# Side-chain replacements in a minibinder against a head-to-tail stopper

The target was a head-to-tail stopper from an unclassified member of the Caudoviricetes, the tailed phages. The sequence used may represent one domain of the protein.

Target sequence: MLTSTTTRERIELVPGVPQLDSYGEPTTSHIFDPSRASRITRAKLARPSSSLREVEGFTLADNEAVLIVLRRFRPEGPYRIRADGVIWEPVSDPIVRQSLASGILTAVKLQTTPARPA

The site spanned strands and loops. It included basic side chains (R8, R39, R42, K44, R97), acidic ones (E54, E56), nonpolar ones (I68, L70, L105) and the stretch from S99 to S102. The binder was a helical protein of 90 residues that faced this surface mainly with helices 3 and 4.

Starting binder: SEEEEELEEYKEKLKKELEKILLSGKSVDAEELKRIFRIAKKKGLSQEDAMLVALDAYLEALGKAPKARRKIISEKFDIMLFFIKKVFSQ

Predicted complex (target, then binder):
């Protein structure tokens, strides 16, 4: 069975929860539990190819991609992106582009790097 | 199913049509875009589907065009999104 090229891609936001230190104070370390994930609508994961290495101002290595959301997308804290069975880490701030014709597009550079130490 | 396969074939046809418009040297024709997206709506595409098909066409066009053409292609893509919103809100 063929799937839709544009609507079958499930892209999810995995929110971070801060870890506490031994004194009960929040640290900069976060837990990213996939069971808390929620779908991001109007989103596409743009990957590099031999013909396309720059997307929305980002130059992409092979382990990188750009998340494009056709609306404002500004998560309020640390997060991960789950797509294609892979957890992606955002490595840029969301860049929101506003045009008179179309409205708002958000782009975020993502990376599939090894897990960071806690 | 045959219905899902037919819709996927239509989306691919639409993507290729939009890609050709993005890559052409001609100015955007508003009436042509309105007609294209009215047909897409009648075929059962949602606004989100139409926007994502146009985004796929945009990314394909960027990959085929020289860097000097990328700004023009981006502007045409913005116009496509505008008409998708306009047509699907009617």
């Amino acid at each position: 069975m063929l799937t839709s090229t544009t609507t079958r891609e499930r892209i999810e936001l995995v929110p971070g929860v801060p870890q506490l230190d031994s004194y009960g104070e929040p640290t900069t370390s976060h837990i990213f539990d996939p069971s808390r994930a929620s779908r991001i609508t109007r989103a596409k994961l743009a990957r590099p190819s031999s013909s396309l290495r720059e997307v929305e101002g980002f130059t992409l290595a092979d382990n990188e991609a750009v998340l494009i959301v056709l609306r404002r997308f500004r998560p309020e804290g640390p997060y991960r992106i789950r797509a294609d069975g892979v957890i992606w880490e955002p490595v840029s701030d969301p860049i929101v582009r506003q045009s008179l014709a179309s409205g708002i597009l958000t782009a975020v550079k993502l990376q599939t790097t090894p897990a960071r130490p806690a | 199913s045959e219905e899902e396969e037919e819709l996927e074939e239509y989306k691919e046809k639409l993507k290729k049509e939009l890609e050709k418009i993005l890559l052409s040297g001609k100015s955007v024709d508003a009436e042509e875009l309105k007609r294209i997206f009215r047909i897409a709506k009648k075929k059962g595409l949602s606004q989100e589907d139409a926007m994502l098909v146009a985004l796929d066409a945009y990314l394909e066009a960027l990959g085929k065009a020289p860097k000097a053409r990328r700004k023009i292609i981006s502007e045409k893509f913005d116009i496509m999104l505008f008409f998708i919103k306009k047509v699907f809100s009617q």

All structures and outcomes here were computed, and none was tested by experiment. Each mutant was made from, and compared with, the best design up to that point, called the working design. Replacements always refer to the binder, and target residues are identified as such.

## D56S

Binder D56, in helix 3, lay against target K44 and formed a salt bridge with it. The predicted verdict on D56S was essentially unchanged binding. Serine gave up the bridge and hydrogen-bonded to the backbone of target T5, which may have compensated. The starting binder remained the working design.

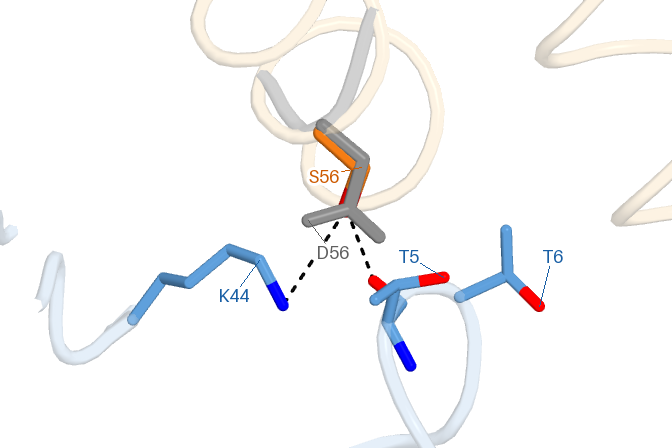
D56S near target T5, T6 and K44, with the old side chain gray, the new one orange and target residues blue. Here and below, any dashes link polar atoms that lie close in one sampled model; a bond that most other predictions lack is treated as absent in the text.

## S1L, K11S, L52S and L62S

Binder K11 hydrogen-bonded to target T7, and binder L52 rested against target T7 and R42. Binder L62 only grazed target L52, while binder S1 had no lasting partner. This mutant was predicted to be a far worse binder than the working design and was dropped. The serines at 11 and 52 lost their contacts, and binder E48 lost its hydrogen bond to the target R42 backbone. Removing nonpolar bulk at 52 was a plausible cause, though it was not tested alone.

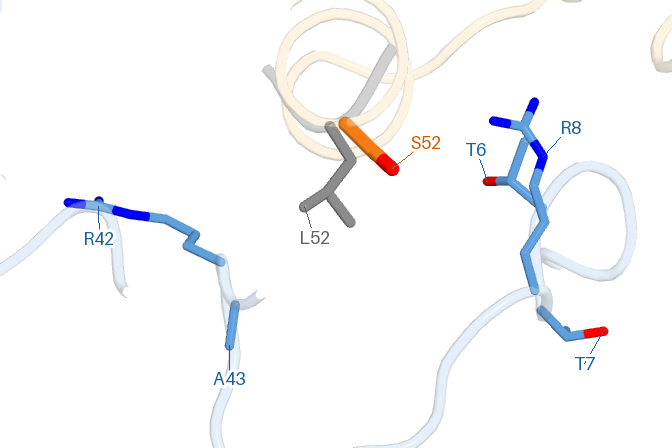
L52S beside target T6, T7, R8, R42 and A43.

## M51L

Binder M51, in helix 3, touched target R42 and L70. With M51L, the modelled interaction was about as strong as before, and methionine stayed. Leucine kept contact with target R42 but not L70, suggesting that the latter contact contributed little.

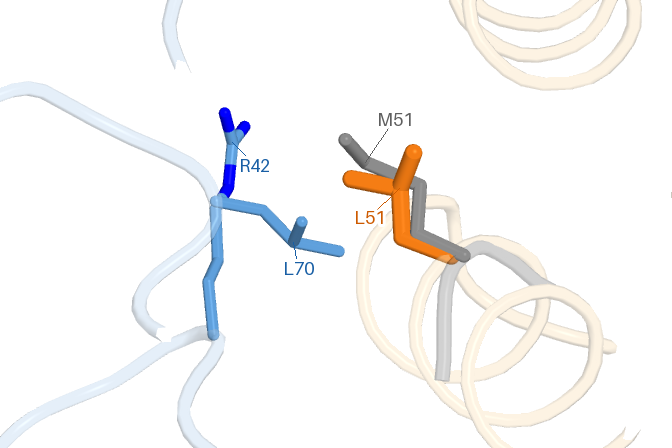
M51L with target R42 and L70.

## F82L

Binder F82, in helix 4, leaned on target A101. Predicted binding held with F82L, which was not adopted. Leucine reached the same alanine, so an aromatic ring seemed unnecessary against so small a partner.

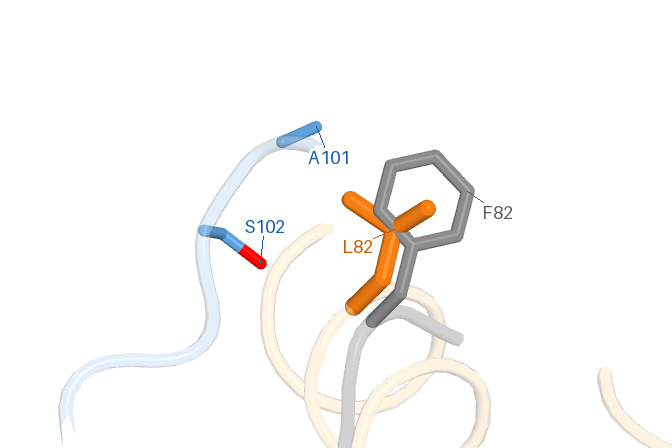
F82L next to target A101 and S102.

## E4L

Binder E4, in helix 1, had no persistent contact with the target. The E4L form was predicted to perform on a par with the working design and was set aside. Leucine found no partner either, as might be expected outside the interface.

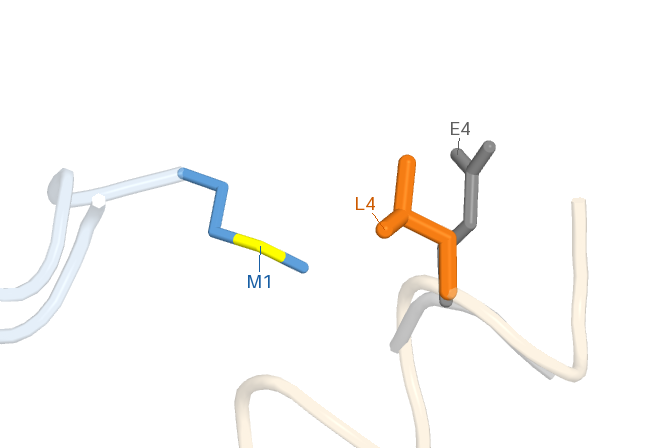
E4L near target M1.

## E8K

Binder E8, also in helix 1, touched and hydrogen-bonded to target S4. The computed verdict on E8K was little change in binding, so glutamate stayed. Lysine made no stable contact, implying that the bond to target S4 was dispensable.

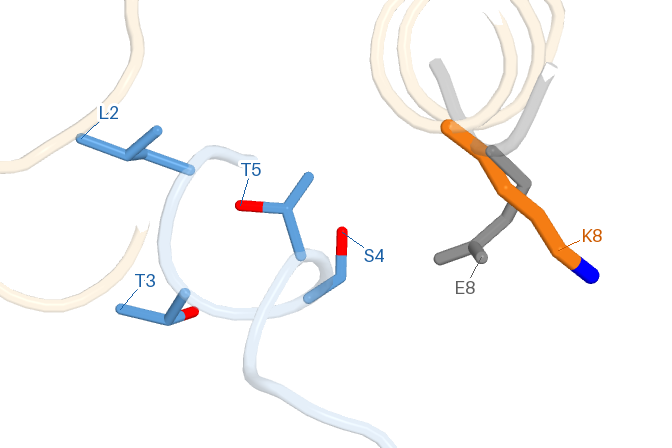
E8K alongside target L2, T3, S4 and T5.

## D49F, Y58A, L59Y and G63I

In helix 3, binder D49 touched target T7, binder Y58 hydrogen-bonded to target E56, and binder L59 met target A46. Binder G63 brushed target S51 and L52. The mutant was predicted to bind far worse than the working design and was discarded. It could not be placed reliably on the target. Crowding by the larger side chains or loss of the tyrosine could have been responsible.

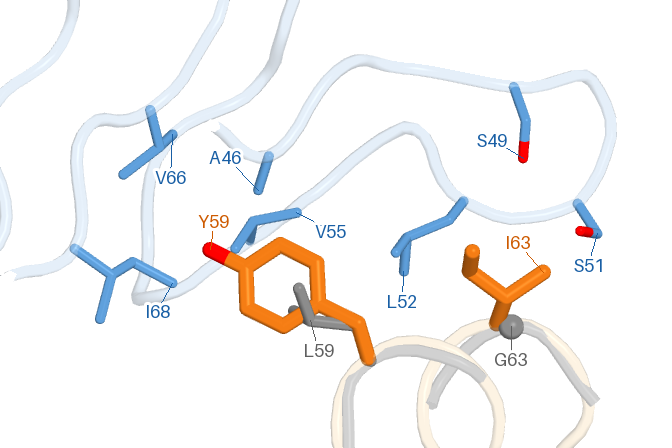
L59Y and G63I laid onto the earlier design's pose, near target A46, S51, L52 and I68.

## K11A

Here binder K11, the helix 1 partner of target T7, was replaced alone. K11A left the predicted interaction undisturbed and was not kept. Alanine only skimmed target L2, so the lysine's hydrogen bond appeared expendable. This also made K11S a less likely cause of the earlier loss.

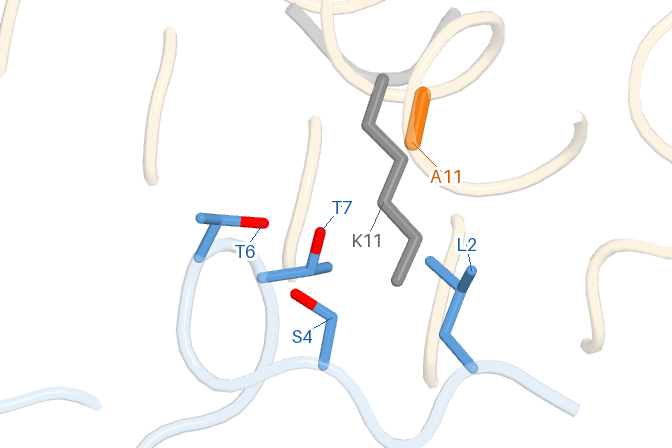
K11A with target L2, S4, T6 and T7.

## S74F

Binder S74, in helix 4, made only glancing contact with target R97. Predicted binding improved with S74F, and this mutant became the working design. Phenylalanine settled against target R97 and S99, while binder D78 lost its salt bridge to target R97 and gained a hydrogen bond to target S99. A flat ring can lie along an arginine side chain, and it probably covered surface that serine was too small to reach.

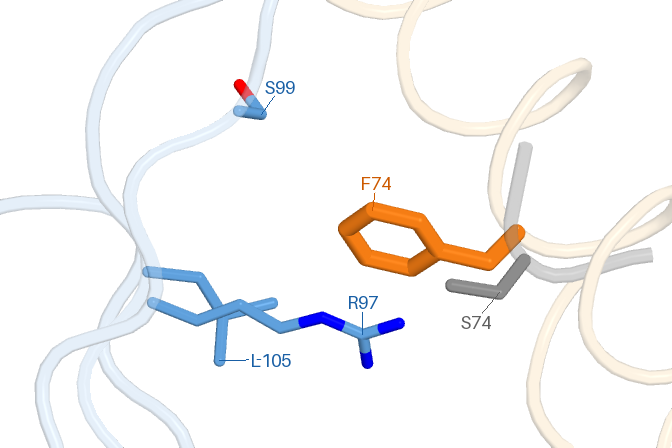
S74F beside target R97, S99 and L105.

## K11E

In the new working design, binder K11 lay at the margin of target T6. The K11E form performed about as well in the predictions and was not carried forward. Glutamate hydrogen-bonded to target T7 and formed a salt bridge with target R8. These brought no clear benefit, perhaps because water competes well for polar groups at the rim of an interface.

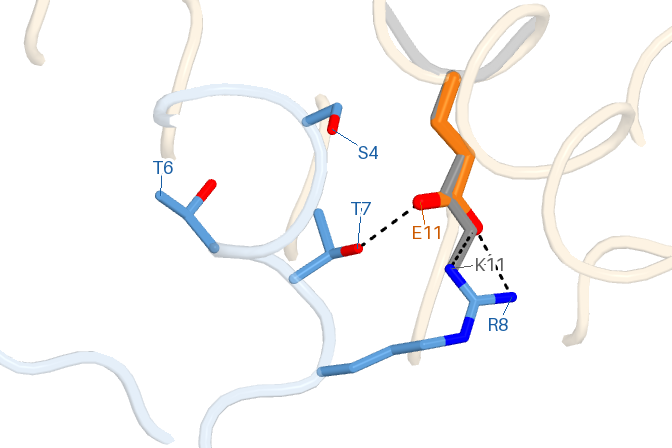
K11E near target S4, T6, T7 and R8.

## E48W, E60I, G63F and K85N

Binder E48, in helix 3, formed salt bridges with target R8 and R39, touched target T41 and R42, and hydrogen-bonded to the latter's backbone. Binder E60 grazed target L2, and binder G63 grazed target S51 and L52. Binder K85 bonded to the target S102 backbone, close to the like charge of target R42.

The predicted verdict was greatly reduced binding, and the working design stood. No dependable pose emerged. Losing an acid among arginines was one possible cause, and bulk at 63 another.

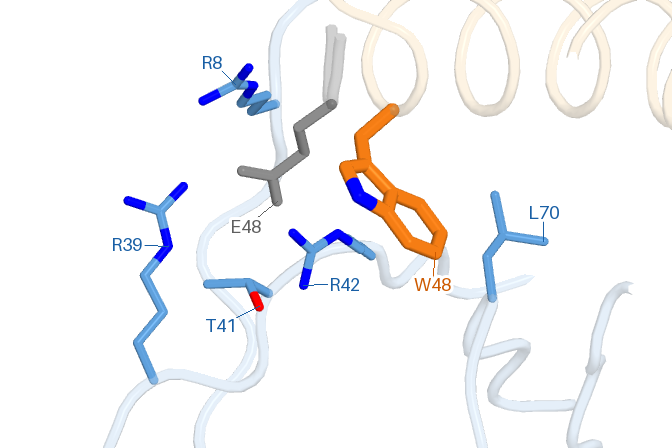
E48W among target R8, R39, T41, R42 and L70.

## S46W, E48Y, L52N and L55V

Binder S46, in a loop, hydrogen-bonded to target R8, which binder E48 also engaged. Binder L52 lay against target R42 and A43, and binder L55 against target K44, I68 and L70. This mutant was computed to be a far worse binder and was not retained. Tyrosine had no lasting contact, tryptophan and asparagine made only faint ones, and valine reached target K44 alone. Charge pairing and nonpolar contact were lost together, and either could have mattered.

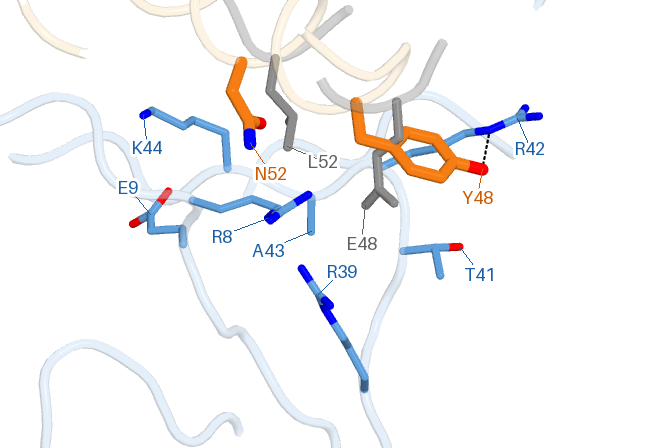
E48Y and L52N with target R8, R39, R42, A43 and K44.

## E12Q, E48D, L52W and D78T

Binder E12 skirted target T6, while binder E48 and L52 flanked target R42. Binder D78, in helix 4, hydrogen-bonded along target S99 to S102. These replacements severely undermined the predicted interaction and were dropped.

Aspartate paired with target R42 instead of R8 and R39, and threonine kept only a contact with target S99. Tryptophan spread across target T7, R8, E9 and K44 and bonded to the target A43 backbone. Its wider reach did not rescue the mutant, possibly because the shorter acid or the large ring disturbed the fit.

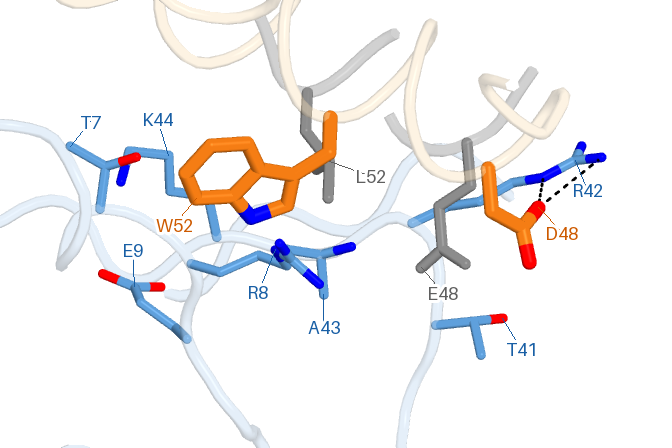
L52W and E48D near target T7, R8, R42, A43 and K44.

## Y58M

Binder Y58, in helix 3, hydrogen-bonded to target E56. Predicted binding worsened sharply with Y58M, so tyrosine stayed. Methionine made no steady contact, and binder F74 shifted from target S99 toward L105. This lone replacement suggested that the hydroxyl, the rigid ring that positioned it, or both were important, consistent with the earlier mutant containing Y58A.

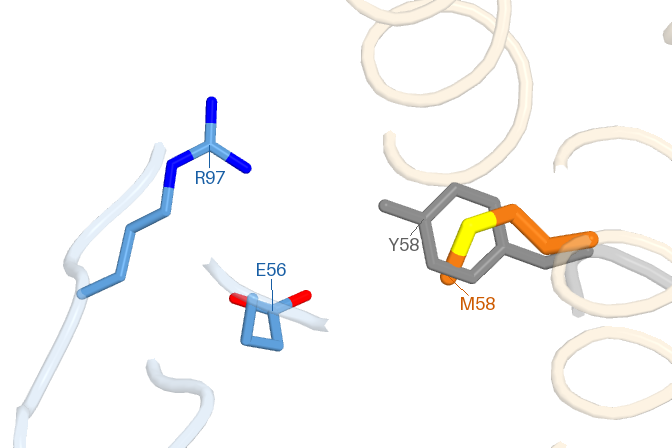
Y58M facing target E56 and R97.

## L52P, E60R, F74M and F77W

Binder L52 met target R42 and A43, and binder F74 met target R97 and S99. Binder E60 lightly touched target L2, as binder F77 did target L70 and L105. This form was predicted to perform far worse than the working design and was discarded. Its placement on the target was uncertain. Proline may have disrupted helix 3, but the helpful ring at 74 had also gone.

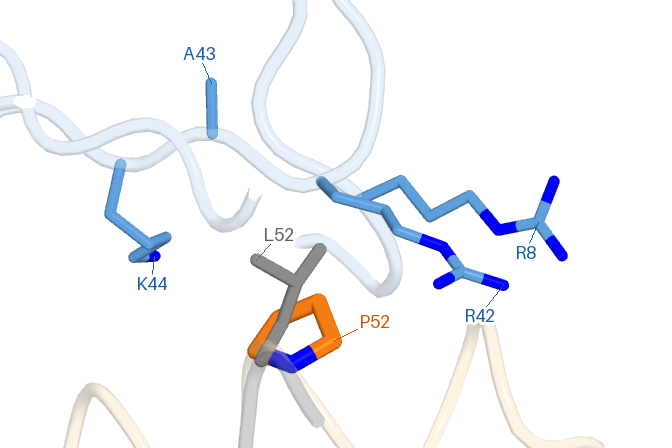
L52P beside target R8, R42, A43 and K44.

## E8F, E48L, D78V and K85L

Binder E8 grazed target T6 and T7, binder E48 paired with target R8 and R39, and binder D78 and K85 both bonded to target S102. The computed verdict was much weaker binding, and the working design stood. The binder took a different pose, with valine against target A46 and R47 and the leucine at 85 on a patch including target V66, I95 and V108. Exchanging charged side chains for nonpolar ones probably removed interactions that had specified the original orientation.

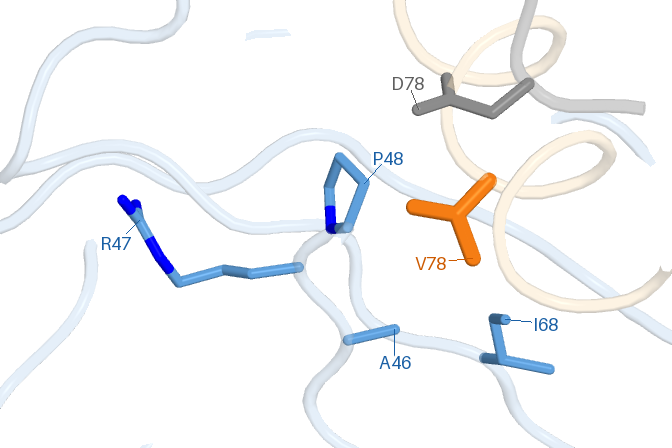
D78V near target A46, R47, P48 and I68, with the old binder laid onto the new pose.

## M51E, G63A, D78G and F82K

Binder M51 rested on target R42, and binder G63 brushed target S51 and L52. Binder D78 bonded along target S99 to S102, and binder F82 touched target A101. The mutant was predicted to be a better binder and became the working design.

Glutamate formed a salt bridge with target R42, alanine nestled against target L52, and lysine kept the contact with target A101. Glycine gave up the aspartate's hydrogen bonds, so these were apparently not essential. The new charge pair and the snug methyl group were plausible contributors, but no replacement could be credited individually.

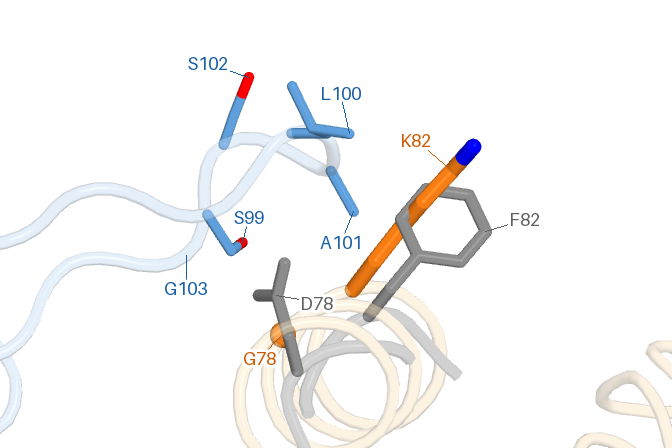
D78G and F82K along target S99 to G103.

## E51Q, L55I, L59Y and F77A

Binder E51 paired with target R42. Binder L55 and L59 both lay against target K44 and I68, and binder L55 and F77 against target L70. The replacements greatly undermined the modelled interaction and were not kept. No trustworthy pose was found. Neutralizing the acid, reshaping the nonpolar face, or both could explain the loss.

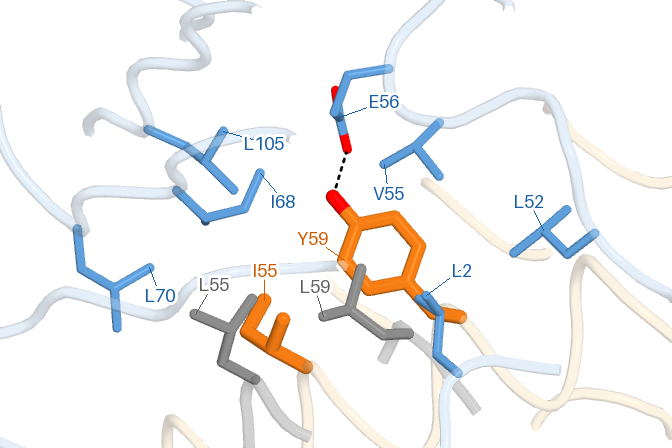
L59Y and L55I with target L52, V55, E56, I68 and L70.

## What this target wants from a binder

The best design overall carried M51E, G63A, S74F, D78G and F82K. It was predicted to bind far better than the starting binder, with a confidently modelled interface.

Final binder: SEEEEELEEYKEKLKKELEKILLSGKSVDAEELKRIFRIAKKKGLSQEDAELVALDAYLEALAKAPKARRKIIFEKFGIMLKFIKKVFSQ

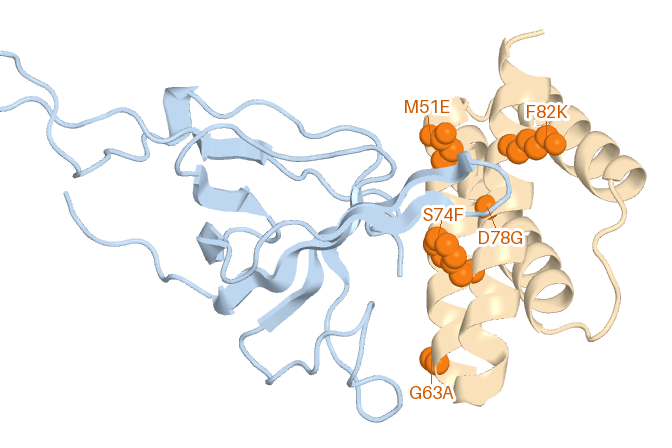
The final complex, with the target pale blue, the binder pale orange and side chains that differ from the start as orange spheres.

The clearest preferences came from single replacements. The predictions favored tyrosine at binder position 58, hydrogen-bonding to target E56 and R97, and phenylalanine at 74, covering target R97 to S99 and L105.

Evidence from combined replacements was less direct. It favored glutamates at binder positions 48 and 51, facing target R8, R39 and R42. It also favored leucines at 52, 55 and 59, lying across target R42 to K44, I68 and L70, with phenylalanine at 77 beside them and a small side chain at 63. Binder K67 and R70 paired with target E54 but were never varied. Positions 4, 8, 11, 51, 56 and 82 tolerated the single replacements tried.

The predictions argued against methionine at 58 and, more tentatively, against replacing binder E48 or the central leucines, putting proline in helix 3, or adding bulk at 63. Extra polar contacts at the rim brought no clear predicted gain.